Biochemist: How does a nanobody grip a site where greasy side chains and strand backbone lie among charged residues? The target is tRNA(adenine(34)) deaminase from Alphaproteobacteria.

Target sequence: MKDHPDQPTAAETAVMNDLIDRARAEADTGGKAGIAAAVMRGDILLARGMNEVHLDHDPTRHAEIVALSAATRALKDPSLDGCTLLTTLQPCEMCLAAMRFAGIARVIYAAGRPDVPTDKYFAFPGLNIPDFREADHKDFTAIGGLCDHRILDIYAAKDD

Starting nanobody: QVQLQESGGGLVQPGGSLRLSCAASGGTIGSYAMSWVRQAPGEGREWVSSISWDGSYTFYADSVKGRFTIARDNVKNTLYLLMDSLKSDDTAVYYCAKQDLTEEILNLPHWGQGTQVTVSS

Folding the sequences together gives this model.
Amino acid sequence: MKDHPDQPTAAETAVMNDLIDRARAEADTGGKAGIAAAVMRGDILLARGMNEVHLDHDPTRHAEIVALSAATRALKDPSLDGCTLLTTLQPCEMCLAAMRFAGIARVIYAAGRPDVPTDKYFAFPGLNIPDFREADHKDFTAIGGLCDHRILDIYAAKDD
Amino acid sequence: QVQLQESGGGLVQPGGSLRLSCAASGGTIGSYAMSWVRQAPGEGREWVSSISWDGSYTFYADSVKGRFTIARDNVKNTLYLLMDSLKSDDTAVYYCAKQDLTEEILNLPHWGQGTQVTVSS
Repeated sequence: MKDHPDQPTAAETAVMNDLIDRARAEADTGGKAGIAAAVMRGDILLARGMNEVHLDHDPTRHAEIVALSAATRALKDPSLDGCTLLTTLQPCEMCLAAMRFAGIARVIYAAGRPDVPTDKYFAFPGLNIPDFREADHKDFTAIGGLCDHRILDIYAAKDD
Repeated sequence: QVQLQESGGGLVQPGGSLRLSCAASGGTIGSYAMSWVRQAPGEGREWVSSISWDGSYTFYADSVKGRFTIARDNVKNTLYLLMDSLKSDDTAVYYCAKQDLTEEILNLPHWGQGTQVTVSS
């Protein structure tokens, strides 16, 4: 029986390290911080996403949104119940809401809000994961800091 | 490199049954999740079902849930798909795939040759 464990699995850690590699490769394009996300169900990687805001001229195309959309298309199902969202940077307010609309109750991230310039990456500095957990009234798991030492340097800079 | 060979497809009437097999050689599949993916004429690939490395978890697309059963035999290095209550919409080439931990299910690098399933009255 597999309940959602409190700790990341080996498969989840492998995918996170790959996402970090991808985010760092994108950052090489002149200092733009890369963000990468994935949706998993058990050991199965359903889809990945990178930030596409500038590619699509669409401010909603954060890495998490791209990954969520790709995963639902891969399953031909708007529901991602039982899935886990992985992302290299703590999901913002929009992405937390989006994952919950998709039915995801478990998110794993590397870099956390306390370690990055908050007003650069978050639209509502007064909202954080505990606020969403309280409002959710359901089980909601958020695990931060996975492999964060490998990526904090690209998010900590305020100069773009 | 693991090589995958699908078999067991064929022509069947609606409501019929088939069992697909995926024999692996050149390496073991026992440490990997495995999947079935299908592709109908003129369409993109569609995920059908997946099974964890030890068989303890199975996942199905809604379109096949309750009709298809995925199974594995790690001793025989073989993956199966038992298909019941077949419909014309199940007509496709069926592929088995080994899950790479960091590759997306529809873009896995190791596909078999595929086996044709045709459901026609």

Structural biologist: It has to cover nonpolar surface while satisfying the polar groups it takes away from water. All structures and binding outcomes here are computed predictions, not measurements. Numbering runs sequentially along each chain, without an antibody scheme.

Biochemist: Binder E104, in CDR3, lies against target L45, A47 and R48 and hydrogen-bonds to the R48 backbone. Does E104->W weaken or strengthen the grip?

Structural biologist: It greatly weakens the predicted grip, and the binder has no reliable placement. Tryptophan probably cannot reproduce that hydrogen bond and is too bulky to lie along the strand.

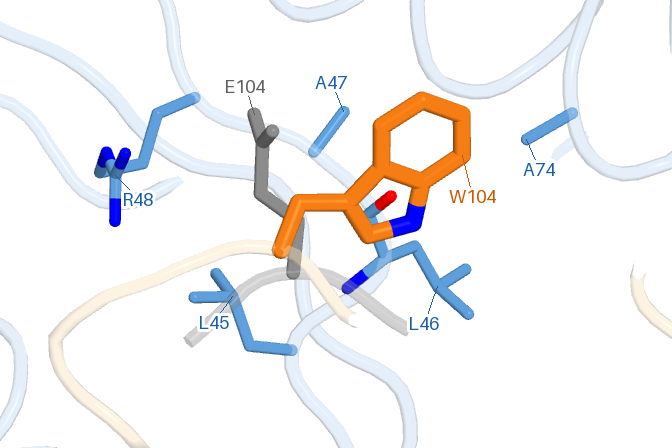
E104->W near target L45, A47 and R48, with the old side chain gray, the new one orange and target residues blue. Throughout, dashed lines are the polar contacts of just the one model drawn; only those that persist from model to model count as bonds in the text.

Biochemist: Binder I105 touches target I44 and L46 and makes a backbone-to-backbone hydrogen bond with L45. Does the I105->K variant lose or gain affinity?

Structural biologist: It loses a great deal of predicted affinity. No clear binding arrangement emerges, plausibly because lysine brings a charge to a nonpolar patch.

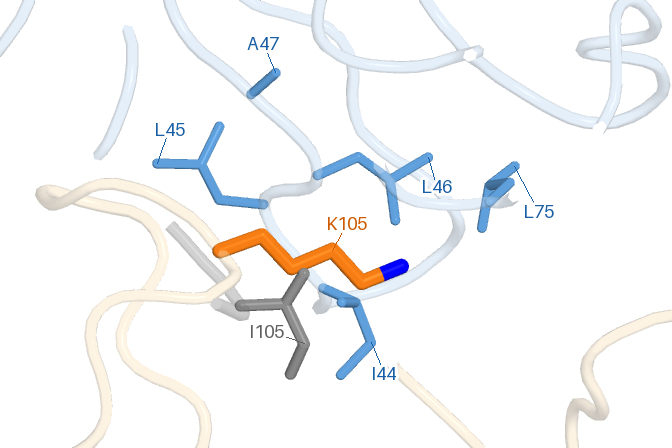
I105->K laid onto the earlier design's pose, beside target I44, L45 and L46.

Biochemist: Binder L101, also in CDR3, rests on A14 in a target helix. Does L101->R leave the target bound more or less firmly?

Structural biologist: More firmly in the prediction, so this becomes the running best. Arginine still meets target A14, and binder E104 gains a salt bridge with target R48. Arginine's hydrocarbon stem may stand in for leucine while its charged tip stays hydrated, though the benefit could be indirect.

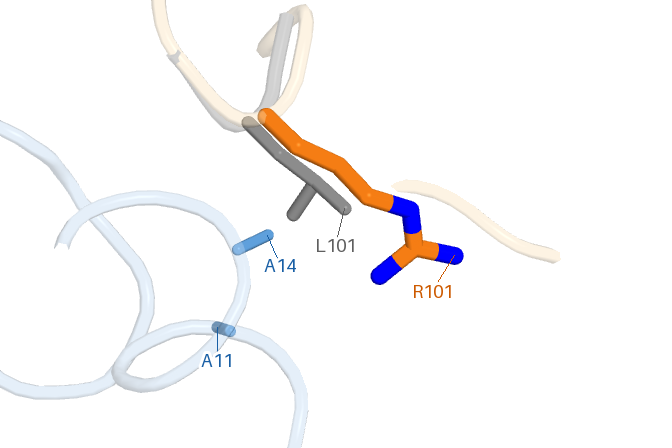
L101->R beside target A11 and A14.

Biochemist: Binder Q99, in CDR3, contacts target I44. Is complex formation favored or disfavored by Q99->L?

Structural biologist: Strongly disfavored, as modelled, with no dependable docking. Leucine looks a natural partner for isoleucine, but this position may need glutamine's polar amide.

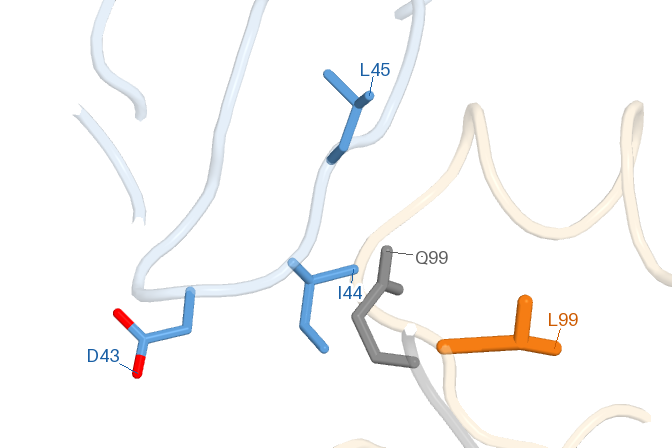
Q99->L laid onto the earlier design's pose, near target D43, I44 and L45.

Biochemist: What happens to affinity when that same glutamine beside target I44 undergoes Q99->Y?

Structural biologist: Predicted affinity falls steeply, and the binder's position is again uncertain. Tyrosine can hydrogen-bond, so polarity alone seems insufficient; glutamine's slim, flexible shape probably matters too.

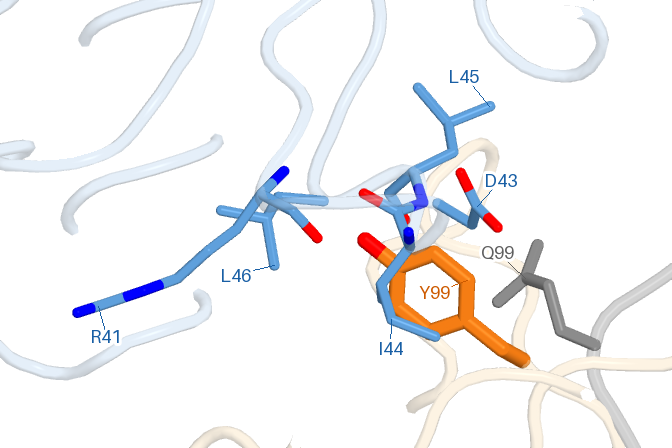
Q99->Y laid onto the earlier design's pose, near target R41, D43 and I44.

Biochemist: Binder E103, in CDR3, only grazes target L45 and R48. Is E103->N good or bad news for binding?

Structural biologist: Bad news: predicted binding suffers. Asparagine grazes the same residues, and binder F59 picks up a contact with target I44. Those contacts don't explain the loss, though removing a negative charge near target R48 might.

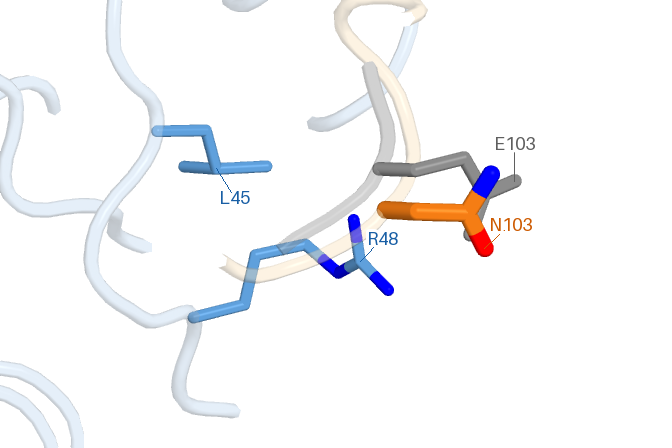
E103->N beside target L45 and R48.

Biochemist: Binder S56, in CDR2, has no consistent contact with the target. Does S56->R loosen or tighten the grip?

Structural biologist: It tightens the modelled grip and joins R101 in the running best. The arginine finds no regular partner either. Binder Q99 gains a hydrogen bond to the target L45 backbone, while binder E104 loses its salt bridge with target R48 and binder I105 leaves target L46. These mixed shifts offer no clear explanation.

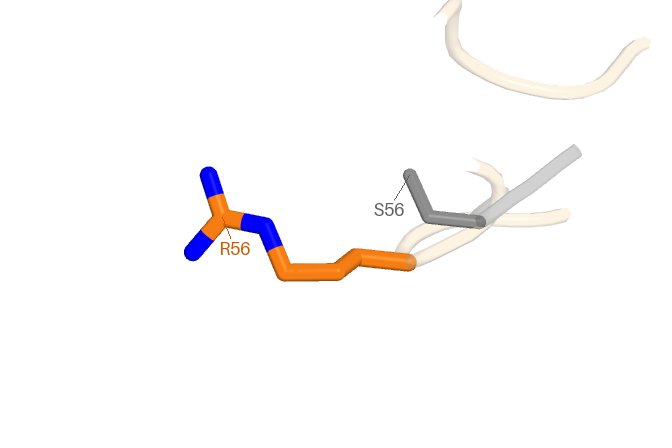
S56->R, with no target residue close enough to be drawn.

Biochemist: Binder T102, in CDR3, now nestles against target V15 and D18, with a backbone hydrogen bond to R48. Does the T102->S variant gain or lose affinity relative to the running best?

Structural biologist: It loses heavily in computed affinity, leaving no trustworthy bound structure. Serine keeps the hydroxyl but lacks the methyl group, which may fill space against the target helix or steady the binder loop.

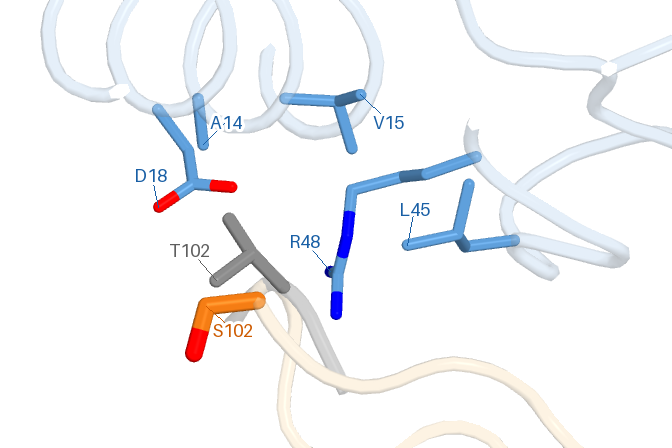
T102->S near target V15, D18 and R48.

Biochemist: Binder I105 still touches target I44 and pairs with the L45 backbone. Is the target held more or less firmly with I105->R?

Structural biologist: Far less firmly, by prediction, and the docking is unresolved. As with lysine, a long, charged side chain seems poorly suited to this nonpolar stretch.

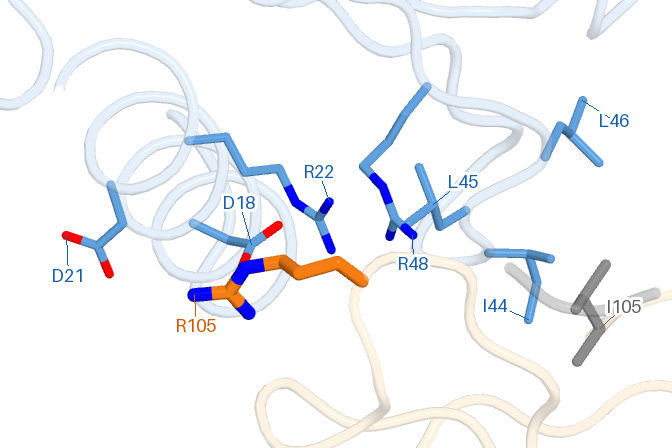
I105->R laid onto the earlier design's pose, near target I44, L45, L46 and R48.

Biochemist: Binder S35, in CDR1, just brushes target I44. Does S35->M favor or disfavor the complex?

Structural biologist: It sharply disfavors the predicted complex, which takes no definite arrangement. A light contact need not mean spare room: methionine may crowd target I44 or the binder's own loops.

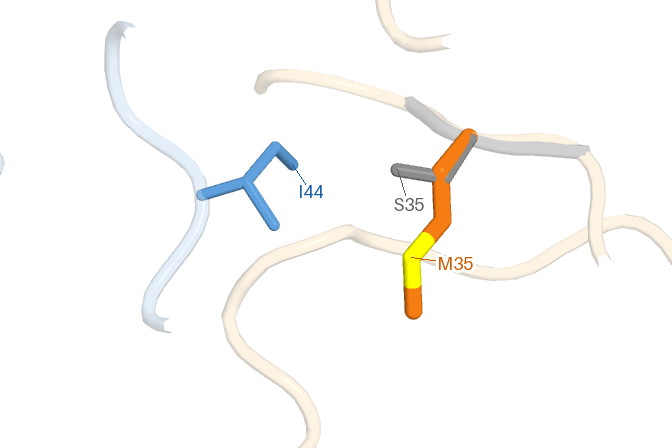
S35->M laid onto the earlier design's pose, beside target I44.

Biochemist: Back at binder T102, against target V15 and D18 and bonded to R48, what does T102->N do to affinity?

Structural biologist: Expected affinity drops a long way. The backbone hydrogen bond to target R48 survives and binder Y57 reaches target M1, but the contacts with target V15 and D18 disappear. Together with serine, this suggests that threonine's compact, branched shape is what fits.

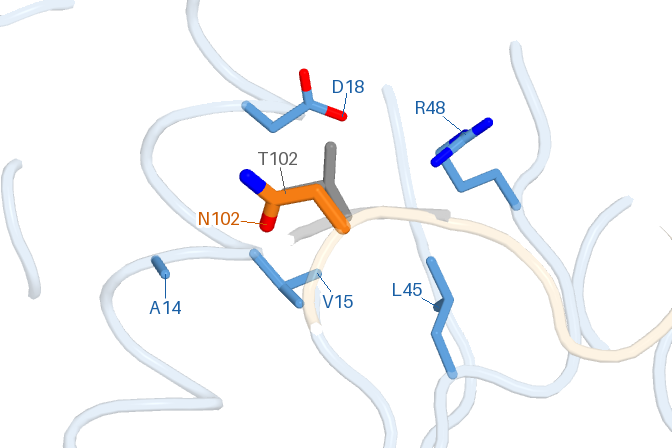
T102->N near target V15, D18 and R48.

Biochemist: Binder E104 still lies along target L45, A47 and R48, bonded to the R48 backbone. Is E104->L good or bad news?

Structural biologist: Bad news, as modelled binding declines. Leucine covers the same residues, and binder Y57 gains a contact with target D3, but the hydrogen bond is gone. The carboxylate apparently supplies something that nonpolar contact cannot.

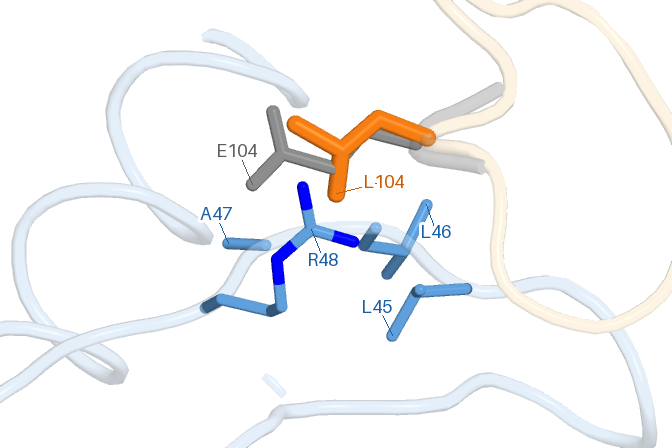
E104->L beside target L45, A47 and R48.

Biochemist: Does I105->L, at the binder position touching target I44 and the L45 backbone, strengthen or weaken the grip?

Structural biologist: It weakens the computed grip, although leucine keeps both interactions. Binder Y57 gains a hydrogen bond to the target D3 backbone, while binder Q99 loses its bond to the target L45 backbone. Moving the side chain's branch point may disturb how CDR3 sits.

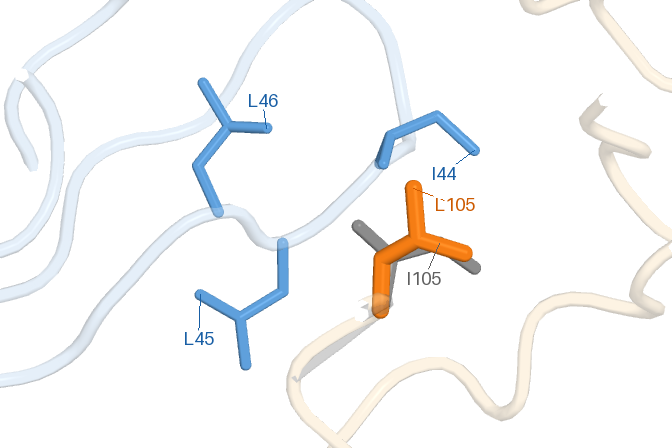
I105->L beside target I44, L45 and L46.

Biochemist: Binder W53, in CDR2, makes only glancing contact with D43 in a target loop. Does the W53->S variant lose or gain affinity?

Structural biologist: It gains predicted affinity and becomes the running best. Serine hydrogen-bonds to target D43, with a backbone hydrogen bond as well. Binder S52 now meets target I44, and binder Y57 meets target R41 and G42. Binder D62 no longer sits near the like-charged target D77, though binder I105 loses contact with target I44. Removing the large ring probably lets CDR2 settle closer.

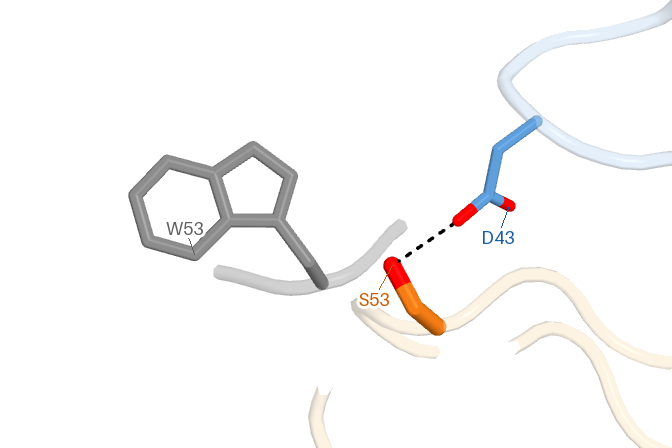
W53->S beside target D43.

Biochemist: Binder A33, in CDR1, sits against target D43 and I44. Does A33->F leave the target bound more or less firmly?

Structural biologist: Much less firmly in the prediction, with no convincing placement. A phenyl ring likely overfills a space suited to a methyl group.

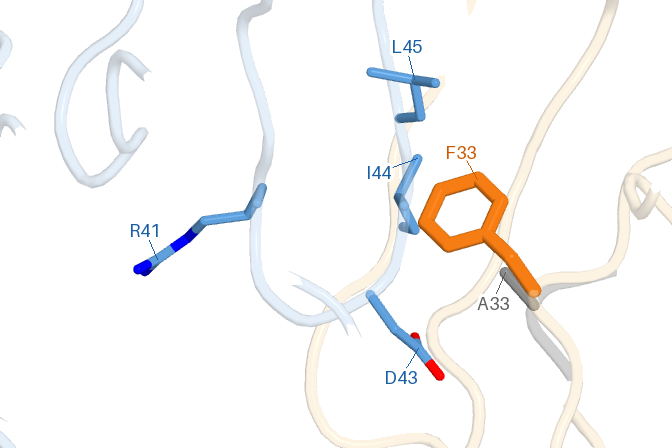
A33->F laid onto the earlier design's pose, near target R41, D43 and I44.

Biochemist: Which design comes out best overall?

Structural biologist: The one carrying L101->R, S56->R and W53->S. It is predicted to bind far better than the start, with a confidently modelled interface.

Its sequence: QVQLQESGGGLVQPGGSLRLSCAASGGTIGSYAMSWVRQAPGEGREWVSSISSDGRYTFYADSVKGRFTIARDNVKNTLYLLMDSLKSDDTAVYYCAKQDRTEEILNLPHWGQGTQVTVSS

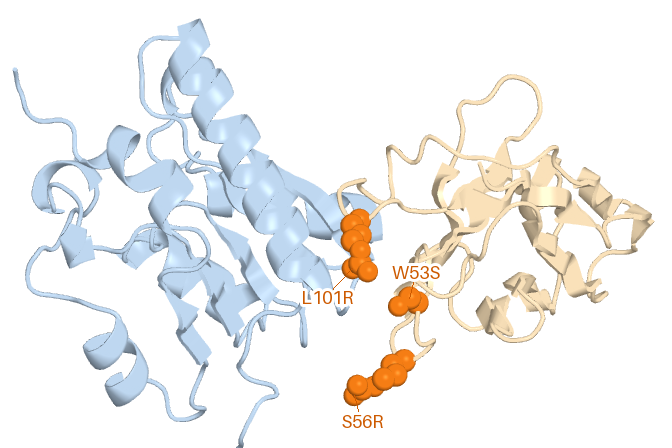
The whole final complex, with the target pale blue, the binder pale orange and the side chains from W53->S, S56->R and L101->R as orange spheres.

Biochemist: So what does this target want from a binder?

Structural biologist: The predictions favor a CDR3 that follows the target strand from I44 to R48, combining close fit with hydrogen bonds to its backbone. They prefer glutamine at binder 99, which ends up bonded to the target D43 backbone, and threonine at 102, against target D18. Glutamate at 104 engages both the backbone and the charge of target R48, while isoleucine at 105 pairs with target L45 and touches L46 in the final model.

Around that core, small binder residues A33, S50 and S52 meet target I44, and S53 bonds to target D43. Binder W47, F59 and L106 add nonpolar cover around target A74 and L75, though no variant tests them. Arginine is favored at binder 101 and 56, for less certain reasons.

The predictions argue against bulk at binder 33, 35 and 53, leucine or tyrosine at 99, removing the negative charge at 103 or 104, and adding a positive one at 105. Even conservative changes at 102 and 105 cost predicted affinity, so side-chain shape appears to matter there along with chemical class.